The target is a clostridial 1-acyl-sn-glycerol-3-phosphate acyltransferase: MFYNLAKFICSILIKVLFRIQVEGLENFPEKGAVIVYSNHKSWWDPVVVGCILKRPIFFMAKKELFEIPVFGFILKRLNAFPVNRGAPDRKAIKKALEVLDEKKVLGIFPEGTRSKDGVLKEPEPGIALLATKVKDVALVPVAIKGEYKFLNHILVRIGKPIRLSLDEKEKLSSIDLSNLSKVIFDEVSKMLA

The starting design is a 63-residue minibinder with four helices: MIDAAVLVVRAMFPGASEEEIRRYFREKLRRRPEEARMILRLFAAIAEIYTPEEMRRIYRRLQ

The two are predicted to dock like this:
Amino acid sequence: MFYNLAKFICSILIKVLFRIQVEGLENFPEKGAVIVYSNHKSWWDPVVVGCILKRPIFFMAKKELFEIPVFGFILKRLNAFPVNRGAPDRKAIKKALEVLDEKKVLGIFPEGTRSKDGVLKEPEPGIALLATKVKDVALVPVAIKGEYKFLNHILVRIGKPIRLSLDEKEKLSSIDLSNLSKVIFDEVSKMLA
Amino acid sequence: MIDAAVLVVRAMFPGASEEEIRRYFREKLRRRPEEARMILRLFAAIAEIYTPEEMRRIYRRLQ
Repeated sequence: MFYNLAKFICSILIKVLFRIQVEGLENFPEKGAVIVYSNHKSWWDPVVVGCILKRPIFFMAKKELFEIPVFGFILKRLNAFPVNRGAPDRKAIKKALEVLDEKKVLGIFPEGTRSKDGVLKEPEPGIALLATKVKDVALVPVAIKGEYKFLNHILVRIGKPIRLSLDEKEKLSSIDLSNLSKVIFDEVSKMLA
Repeated sequence: MIDAAVLVVRAMFPGASEEEIRRYFREKLRRRPEEARMILRLFAAIAEIYTPEEMRRIYRRLQ
């Protein structure tokens, strides 16, 4: 399949361009629905995460990136799907739920946009929405440290899976999704320290 | 092939010096020639699809 070839080529590319160290790879679930989520520093982030994890990952990407010749085609072949900025995107949410219902891996950047100054931004509520709508989803935090400069060191830390219980989901359906998203995203903050 | 790598890498990383890039890929070709050739062919293909100006514009938009 084209995905595996693209992943292999990209894996060599990022190892040539950067010095990547991975910690906690054994934490990543081999099966089941997973939301993998991380801080967002660069457009390299989904490439690096997608290359280091064994399972195919579906990432949301800005709609505008799919309009770039050749690049947009490659994004689709790498399981990226488009999302509109600045407004709720029901098509993107529907696609995300389909990925999880199929027991696949969805990649999310809860900050919504890249951090310009390297300081973590407050998470948008989307990760909490998805986590409460899908039964038996594992939430896997990932922290990405370092700057994407030629031959720079990049450290990727993969945390232990988090699962919301049925009782917690019931209680959390009565609380602010923004607060839940902050609690979920805090795991990334702890791993960046 | 190394000329294309200089163009592509400098478009992505403006702070990287041409000398650093050339030294790195010369060493990579010596140590692991098949891996190096694969990446250099990829960079050559990118350089045929996009002009240096287009590459810089794309990477600025991504940043």

The site is largely hydrophobic. A target helix presents Phe8, Ile9, Ile12, Leu13, Lys15, Val16 and Leu17, beside a loop running from Tyr148 to Leu151. The binder's C-terminal end reaches another patch, around target Trp43, Phe71 and Arg114. All structures and changes in binding described here are predictions, not measurements. Each candidate is made from, and compared with, the best design so far.

Q: What does M12G+F13R do, at the end of binder helix 1 and in the following loop?

A: Predicted affinity falls steeply. Binder Met12 originally rests against target Leu17 and Trp44, and binder Phe13 against target Leu17, Phe18, Tyr148, Lys149 and Phe150. The candidate cannot be placed reliably, perhaps because it removes one nonpolar side chain and puts a charge in place of another.

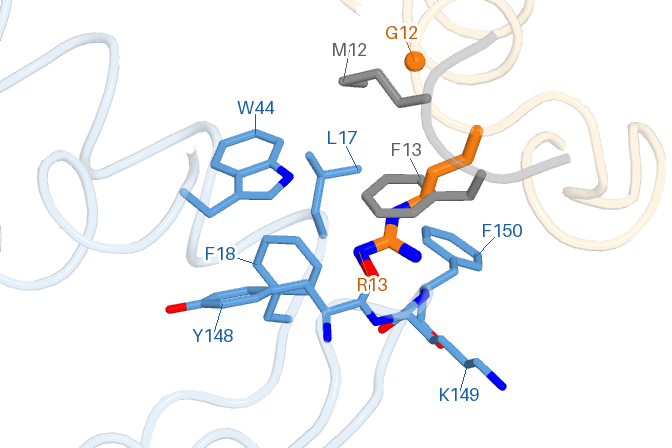
M12G+F13R is shown with old side chains gray, new ones orange, and target Leu17, Phe18, Trp44 and Phe150 among the blue residues. Only one of the repeated predictions is pictured each time, with dashes for its possible hydrogen bonds; some don't hold up in repeat predictions, and the text doesn't count them.

Q: How does L42R+Y59L, in helices 3 and 4, fare?

A: It is a poorer predicted binder. In the starting design, Leu42 grazes target Ile9 and Leu13, while Tyr59 meets target Trp43. The new binding arrangement is uncertain; either a charge near the hydrophobic helix or the missing aromatic ring could be responsible.

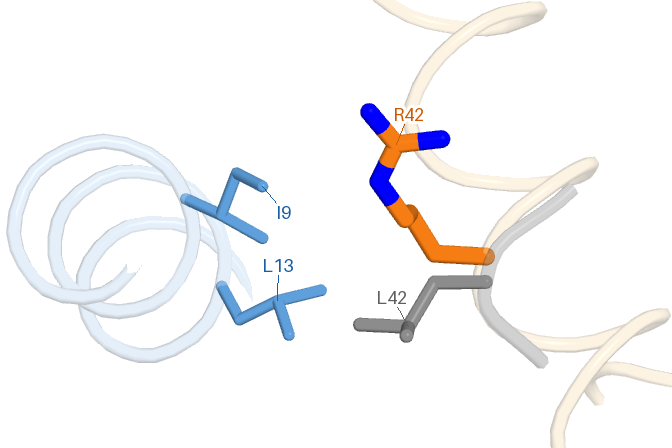
L42R is shown beside target Ile9 and Leu13.

Q: What follows from A16V, in the loop after helix 1?

A: Computed binding stays about level, and the starting design is kept. Both alanine and valine touch target Phe150. However, binder Glu20 and Ile21 lose that ring and binder Phe13 loses target Tyr148, which may offset any benefit of the added bulk.

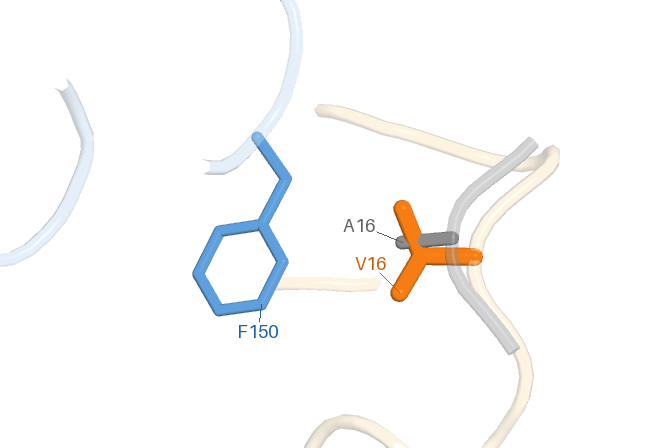
A16V is shown with target Phe150.

Q: What is the effect of I39V+I49R, both in helix 3?

A: The modelled interface improves, making this the best design so far. Binder Val39 keeps target Leu13 and Val16 but gives up Ile12, while binder Met38 gains target Ile9. Binder Ile49 only skims target Val70, and the arginine replacing it has no steady partner. Binder Tyr50 also loses its hydrogen bond to the backbone of target Pro69. These contacts do not readily explain the gain.

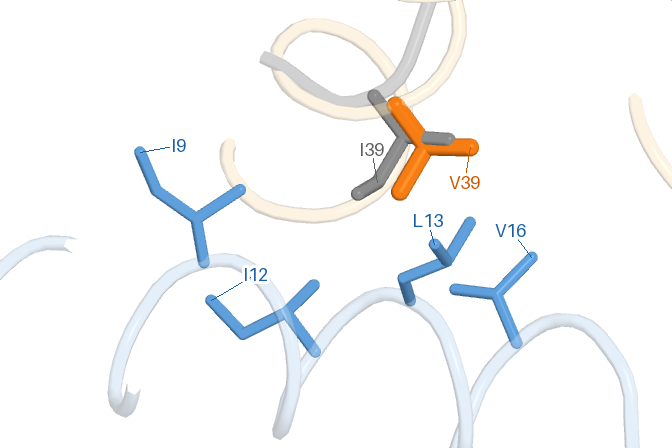
I39V is shown among target Ile9, Ile12, Leu13 and Val16.

Q: How does A16V+K28L, in the first loop and helix 2, compare?

A: Predicted affinity rises, and both substitutions are carried forward. Binder Leu28 settles against target Val16, which the lysine hardly reaches, and binder Val16 maintains contact with target Phe150. Binder Glu35 gains a salt bridge to target Lys15, although binder Phe13 and Glu20 shed some packing. Leucine plausibly suits its nonpolar neighbour better, but K28L is not tested alone.

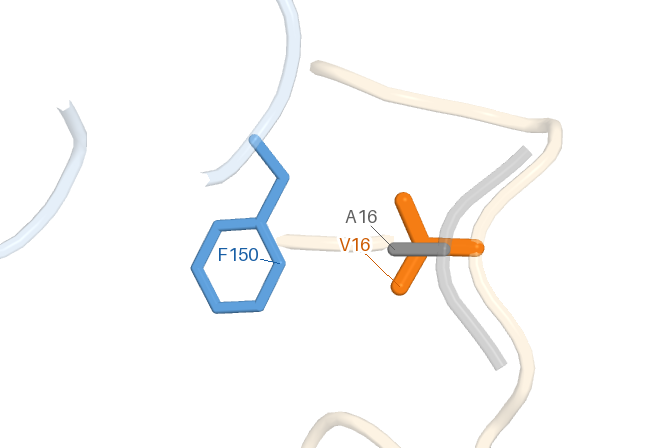
A16V is shown next to target Phe150.

Q: What happens with F25Y+R61H, in helices 2 and 4?

A: The modelled interface deteriorates badly. Binder Phe25 leans on target Val16; tyrosine instead hydrogen-bonds to that residue's backbone and touches target Phe150. Binder Tyr24 loses its own bond to the same backbone, suggesting competition, and helix 3 loses contacts with target Ile12 and Leu13. Binder His61 touches target Ile68, as the arginine does.

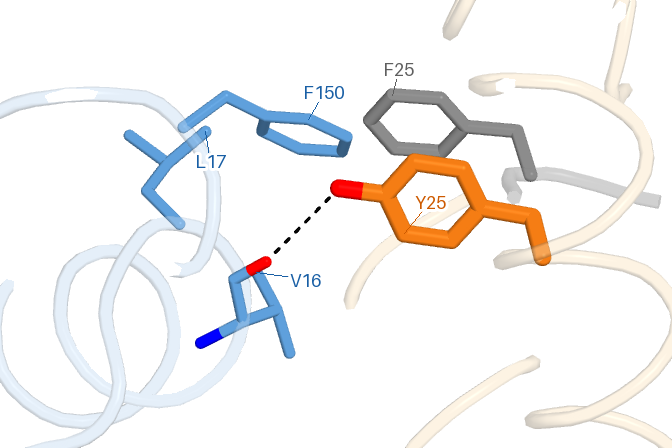
F25Y is shown with target Val16, Leu17 and Phe150.

Q: Where does Y24H+A36M, in helices 2 and 3, lead?

A: Computed binding goes down. Binder His24 retains the hydrogen bond to the backbone of target Val16, and contact with Phe150 and Leu151, but no longer packs against Val16. Binder Met36 now reaches that valine. Despite other new contacts, the salt bridge to target Lys15 disappears, as does binder Met38's contact with target Ile12. Preserving the hydrogen bond is apparently not enough.

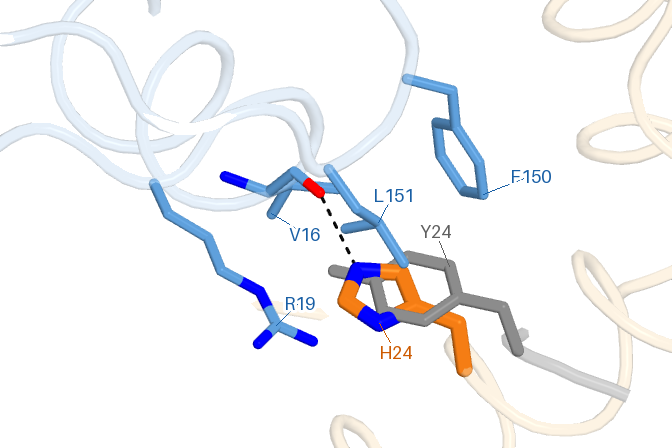
Y24H is shown with target Val16, Arg19, Phe150 and Leu151.

Q: What about Y24V+I58A, in helices 2 and 4?

A: It underperforms severely in silico. Binder Val24 still meets target Phe150 and Leu151, but loses both the packing and the hydrogen bond at target Val16, probably because it is short and lacks a donor group. Binder Ala58 drops a faint contact with target Ile68, and the salt bridge to target Lys15 is lost.

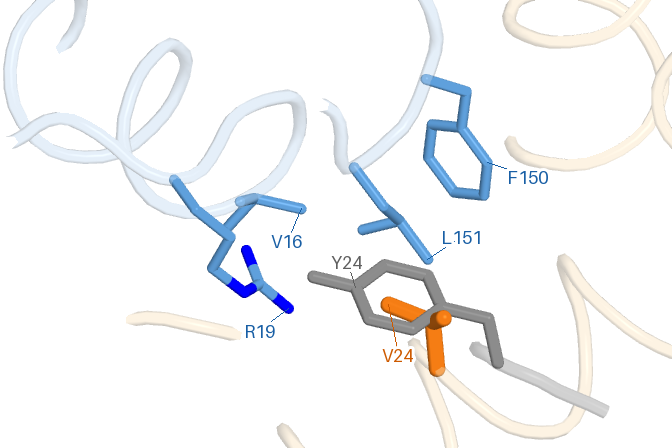
Y24V is shown beside target Val16, Arg19, Phe150 and Leu151.

Q: What does F43Y do in helix 3?

A: Predicted affinity drops sharply. Either ring touches target Leu13, but with tyrosine, binder Val39 loses that leucine and binder Glu35 loses its salt bridge. The added hydroxyl may be hard to accommodate in these nonpolar surroundings.

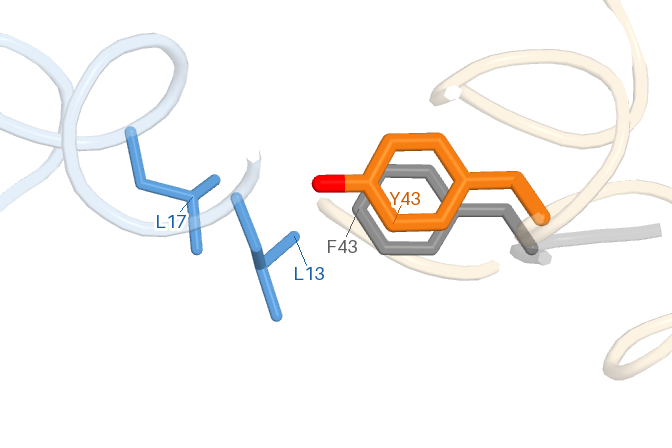
F43Y is shown with target Leu13 and Leu17.

Q: How does V39I, restoring the original residue in helix 3, turn out?

A: Computed binding is essentially unchanged, so valine stays. Isoleucine adds target Ile12 to the contacts with Leu13 and Val16, without evident benefit. Either side chain seems to fit, hinting that I49R contributes to the earlier gain, though the surrounding sequence now differs.

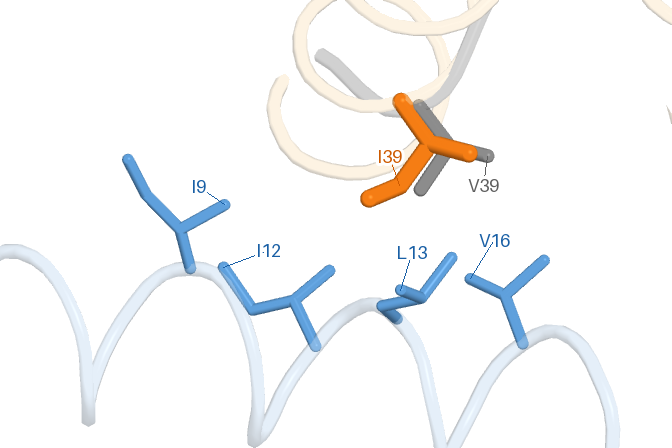
V39I is shown among target Ile9, Ile12, Leu13 and Val16.

Q: What comes of Q63L, at the binder's C terminus?

A: The candidate is a poorer predicted binder. Binder Gln63 makes backbone hydrogen bonds with target Arg114 and Lys116, and leucine keeps only the one with Arg114. A greasy side chain may be ill suited to this polar edge.

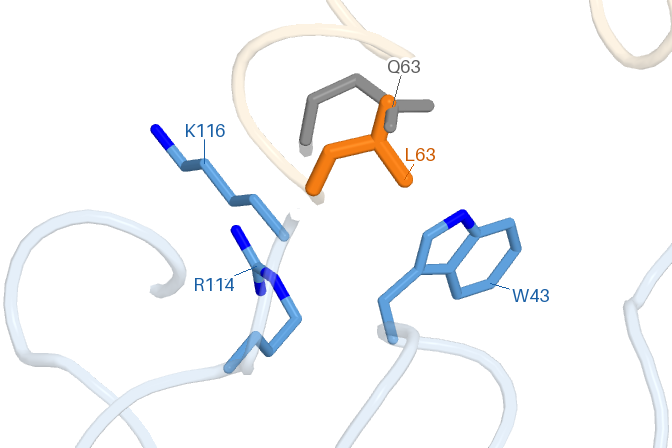
Q63L is shown near target Trp43, Arg114 and Lys116.

Q: How does the design respond to F13V+Y59T, in the first loop and helix 4?

A: Computed binding goes far down. Small side chains replace the rings that meet target Phe18, Lys149 and Phe150 at one patch and Trp43 at the other. No dependable binding arrangement emerges. Lost aromatic surface is a likely cause, but the two effects cannot be separated.

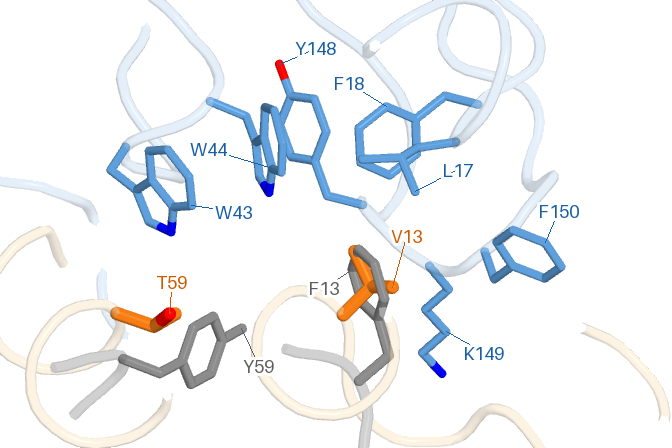
F13V+Y59T is shown with target residues including Phe18, Trp43, Lys149 and Phe150.

Q: What does F13W do in that same loop?

A: It outperforms the best design so far in silico and takes its place. Binder Trp13 keeps target Phe18, Lys149 and Phe150, adds Leu17 and Tyr148, and hydrogen-bonds to the Tyr148 backbone. The larger ring and its NH donor appear to outweigh two losses: binder Met12's contact with target Leu17 and binder Gln63's bond with target Lys116.

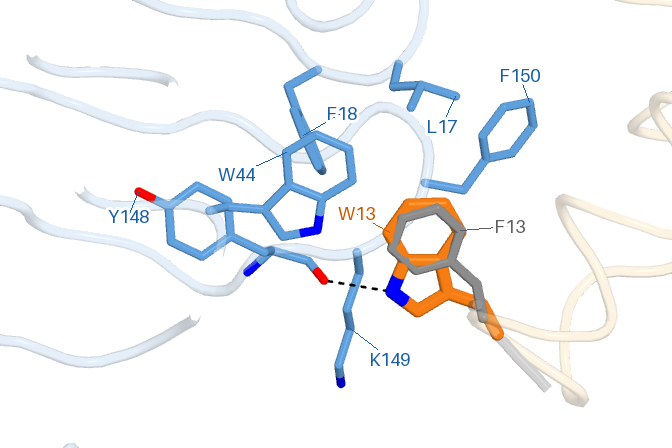
F13W is shown with target Leu17, Phe18, Trp44, Tyr148, Lys149 and Phe150.

Q: What results from Y24L+R61T, in helices 2 and 4?

A: The modelled interface deteriorates. Binder Leu24 covers target Phe150 and Leu151 but neither touches nor hydrogen-bonds to target Val16, so it seems to do only part of tyrosine's job. Binder Thr61 lacks the arginine's contact with target Ile68, and binder Phe25 loses target Phe150.

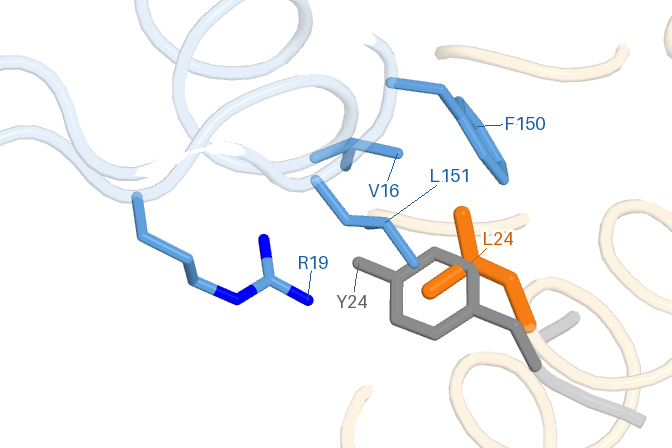
Y24L is shown with target Val16, Arg19, Phe150 and Leu151.

Q: And Y24D by itself?

A: This is a much poorer predicted binder. Binder Asp24 forms a salt bridge with target Arg19 and still touches Leu151, but gives up target Val16 and Phe150. Binder Arg61 also loses target Ile68. The charge pair apparently cannot replace a well-packed ring and its hydrogen bond.

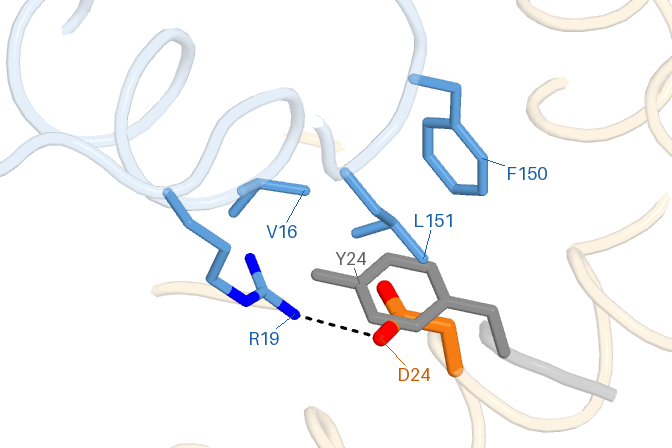
Y24D is shown near target Val16, Arg19, Phe150 and Leu151.

Q: How does Y24I+R49E, in helices 2 and 3, perform?

A: Predicted affinity falls a long way. Binder Ile24 keeps target Phe150 and Leu151 but loses both interactions with target Val16, while position 49 has no steady partner with either charge. Binder Met38 loses target Ile9 and Ile12. New contacts elsewhere, including binder Ile58 with target Phe71, seemingly fail to compensate.

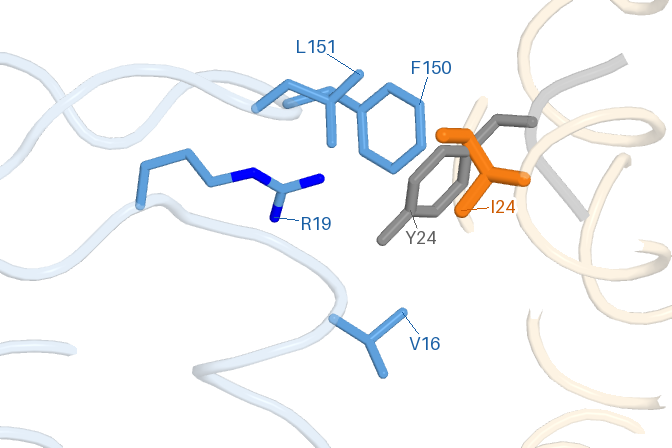
Y24I is shown beside target Val16, Arg19, Phe150 and Leu151.

Q: What is the outcome of F25D+E35D, also in helices 2 and 3?

A: The modelled interface deteriorates greatly. Binder Asp25 loses the ring's contacts with target Val16 and Phe150. Binder Asp35 still touches target Ile12 but no longer pairs with Lys15, perhaps because it is shorter than glutamate. Either loss could matter.

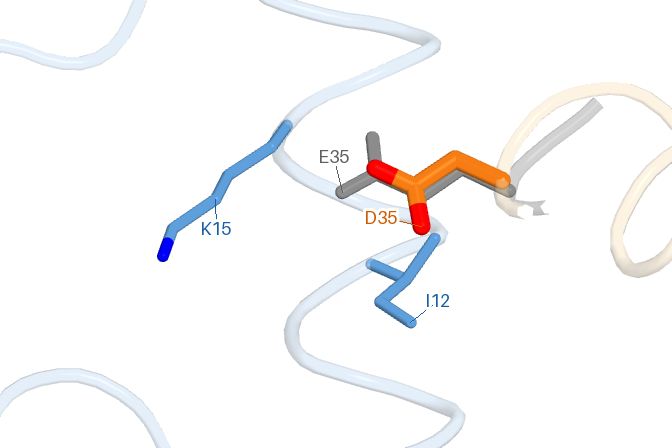
E35D is shown with target Ile12 and Lys15.

Q: What does M38N+Q63Y do, in helix 3 and at the C terminus?

A: It underperforms by a wide margin in silico. Binder Met38 spans target Phe8, Ile9 and Ile12, whereas the shorter, polar asparagine only brushes Ile12. At binder position 63, the backbone hydrogen bond shifts from target Arg114 to Lys116. Uncovering the hydrophobic patch is a plausible cause, though neither substitution is tested alone.

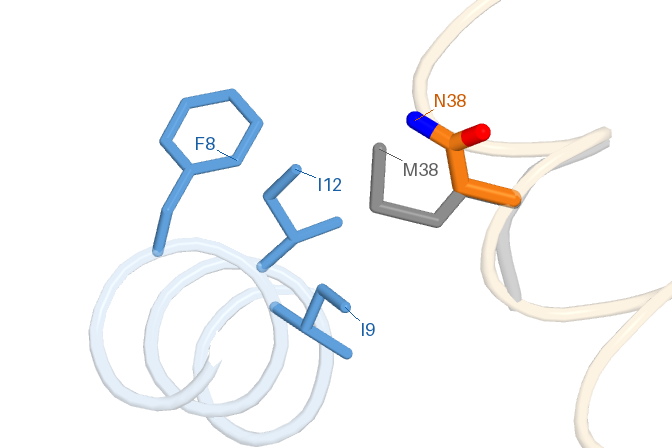
M38N is shown with target Phe8, Ile9 and Ile12.

The best design overall carries F13W+A16V+K28L+I39V+I49R. It is a far better predicted binder than the starting design, and its interface is modelled with confidence.

Its sequence is: MIDAAVLVVRAMWPGVSEEEIRRYFRELLRRRPEEARMVLRLFAAIAERYTPEEMRRIYRRLQ

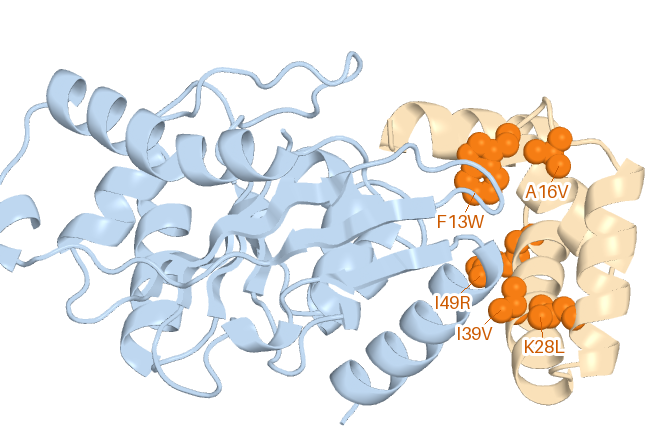
The whole final complex is shown with the target pale blue, the binder pale orange, and side chains that differ from the start as orange spheres.

For this target, the predictions favor aromatic side chains that both cover nonpolar surface and hydrogen-bond to the target's backbone. Binder Trp13 does this at the loop containing target Tyr148 and Phe150, and binder Tyr24 does it between target Val16, Phe150 and Leu151. Every candidate that replaces Tyr24 is a poorer predicted binder, although only aspartate is tested alone.

Along the target helix, the models favor a hydrophobic binder face: Phe25, Leu28, Met38, valine or isoleucine at 39, and Phe43. At its edge, binder Glu35 is long enough to pair with target Lys15. At the other patch, the favored design sets Tyr59 and Leu62 against target Trp43 and keeps a polar Gln63 near target Arg114.

The predictions argue against a hydroxyl at binder position 43, an aspartate at 24 and a leucine at 63. With less certainty, because the evidence comes from paired substitutions, they also discourage small or charged residues at 13, added polarity at 25, 38 or 42, and removal of the ring at 59. A new salt bridge or hydrogen bond is not favored when it comes at the cost of existing hydrophobic packing.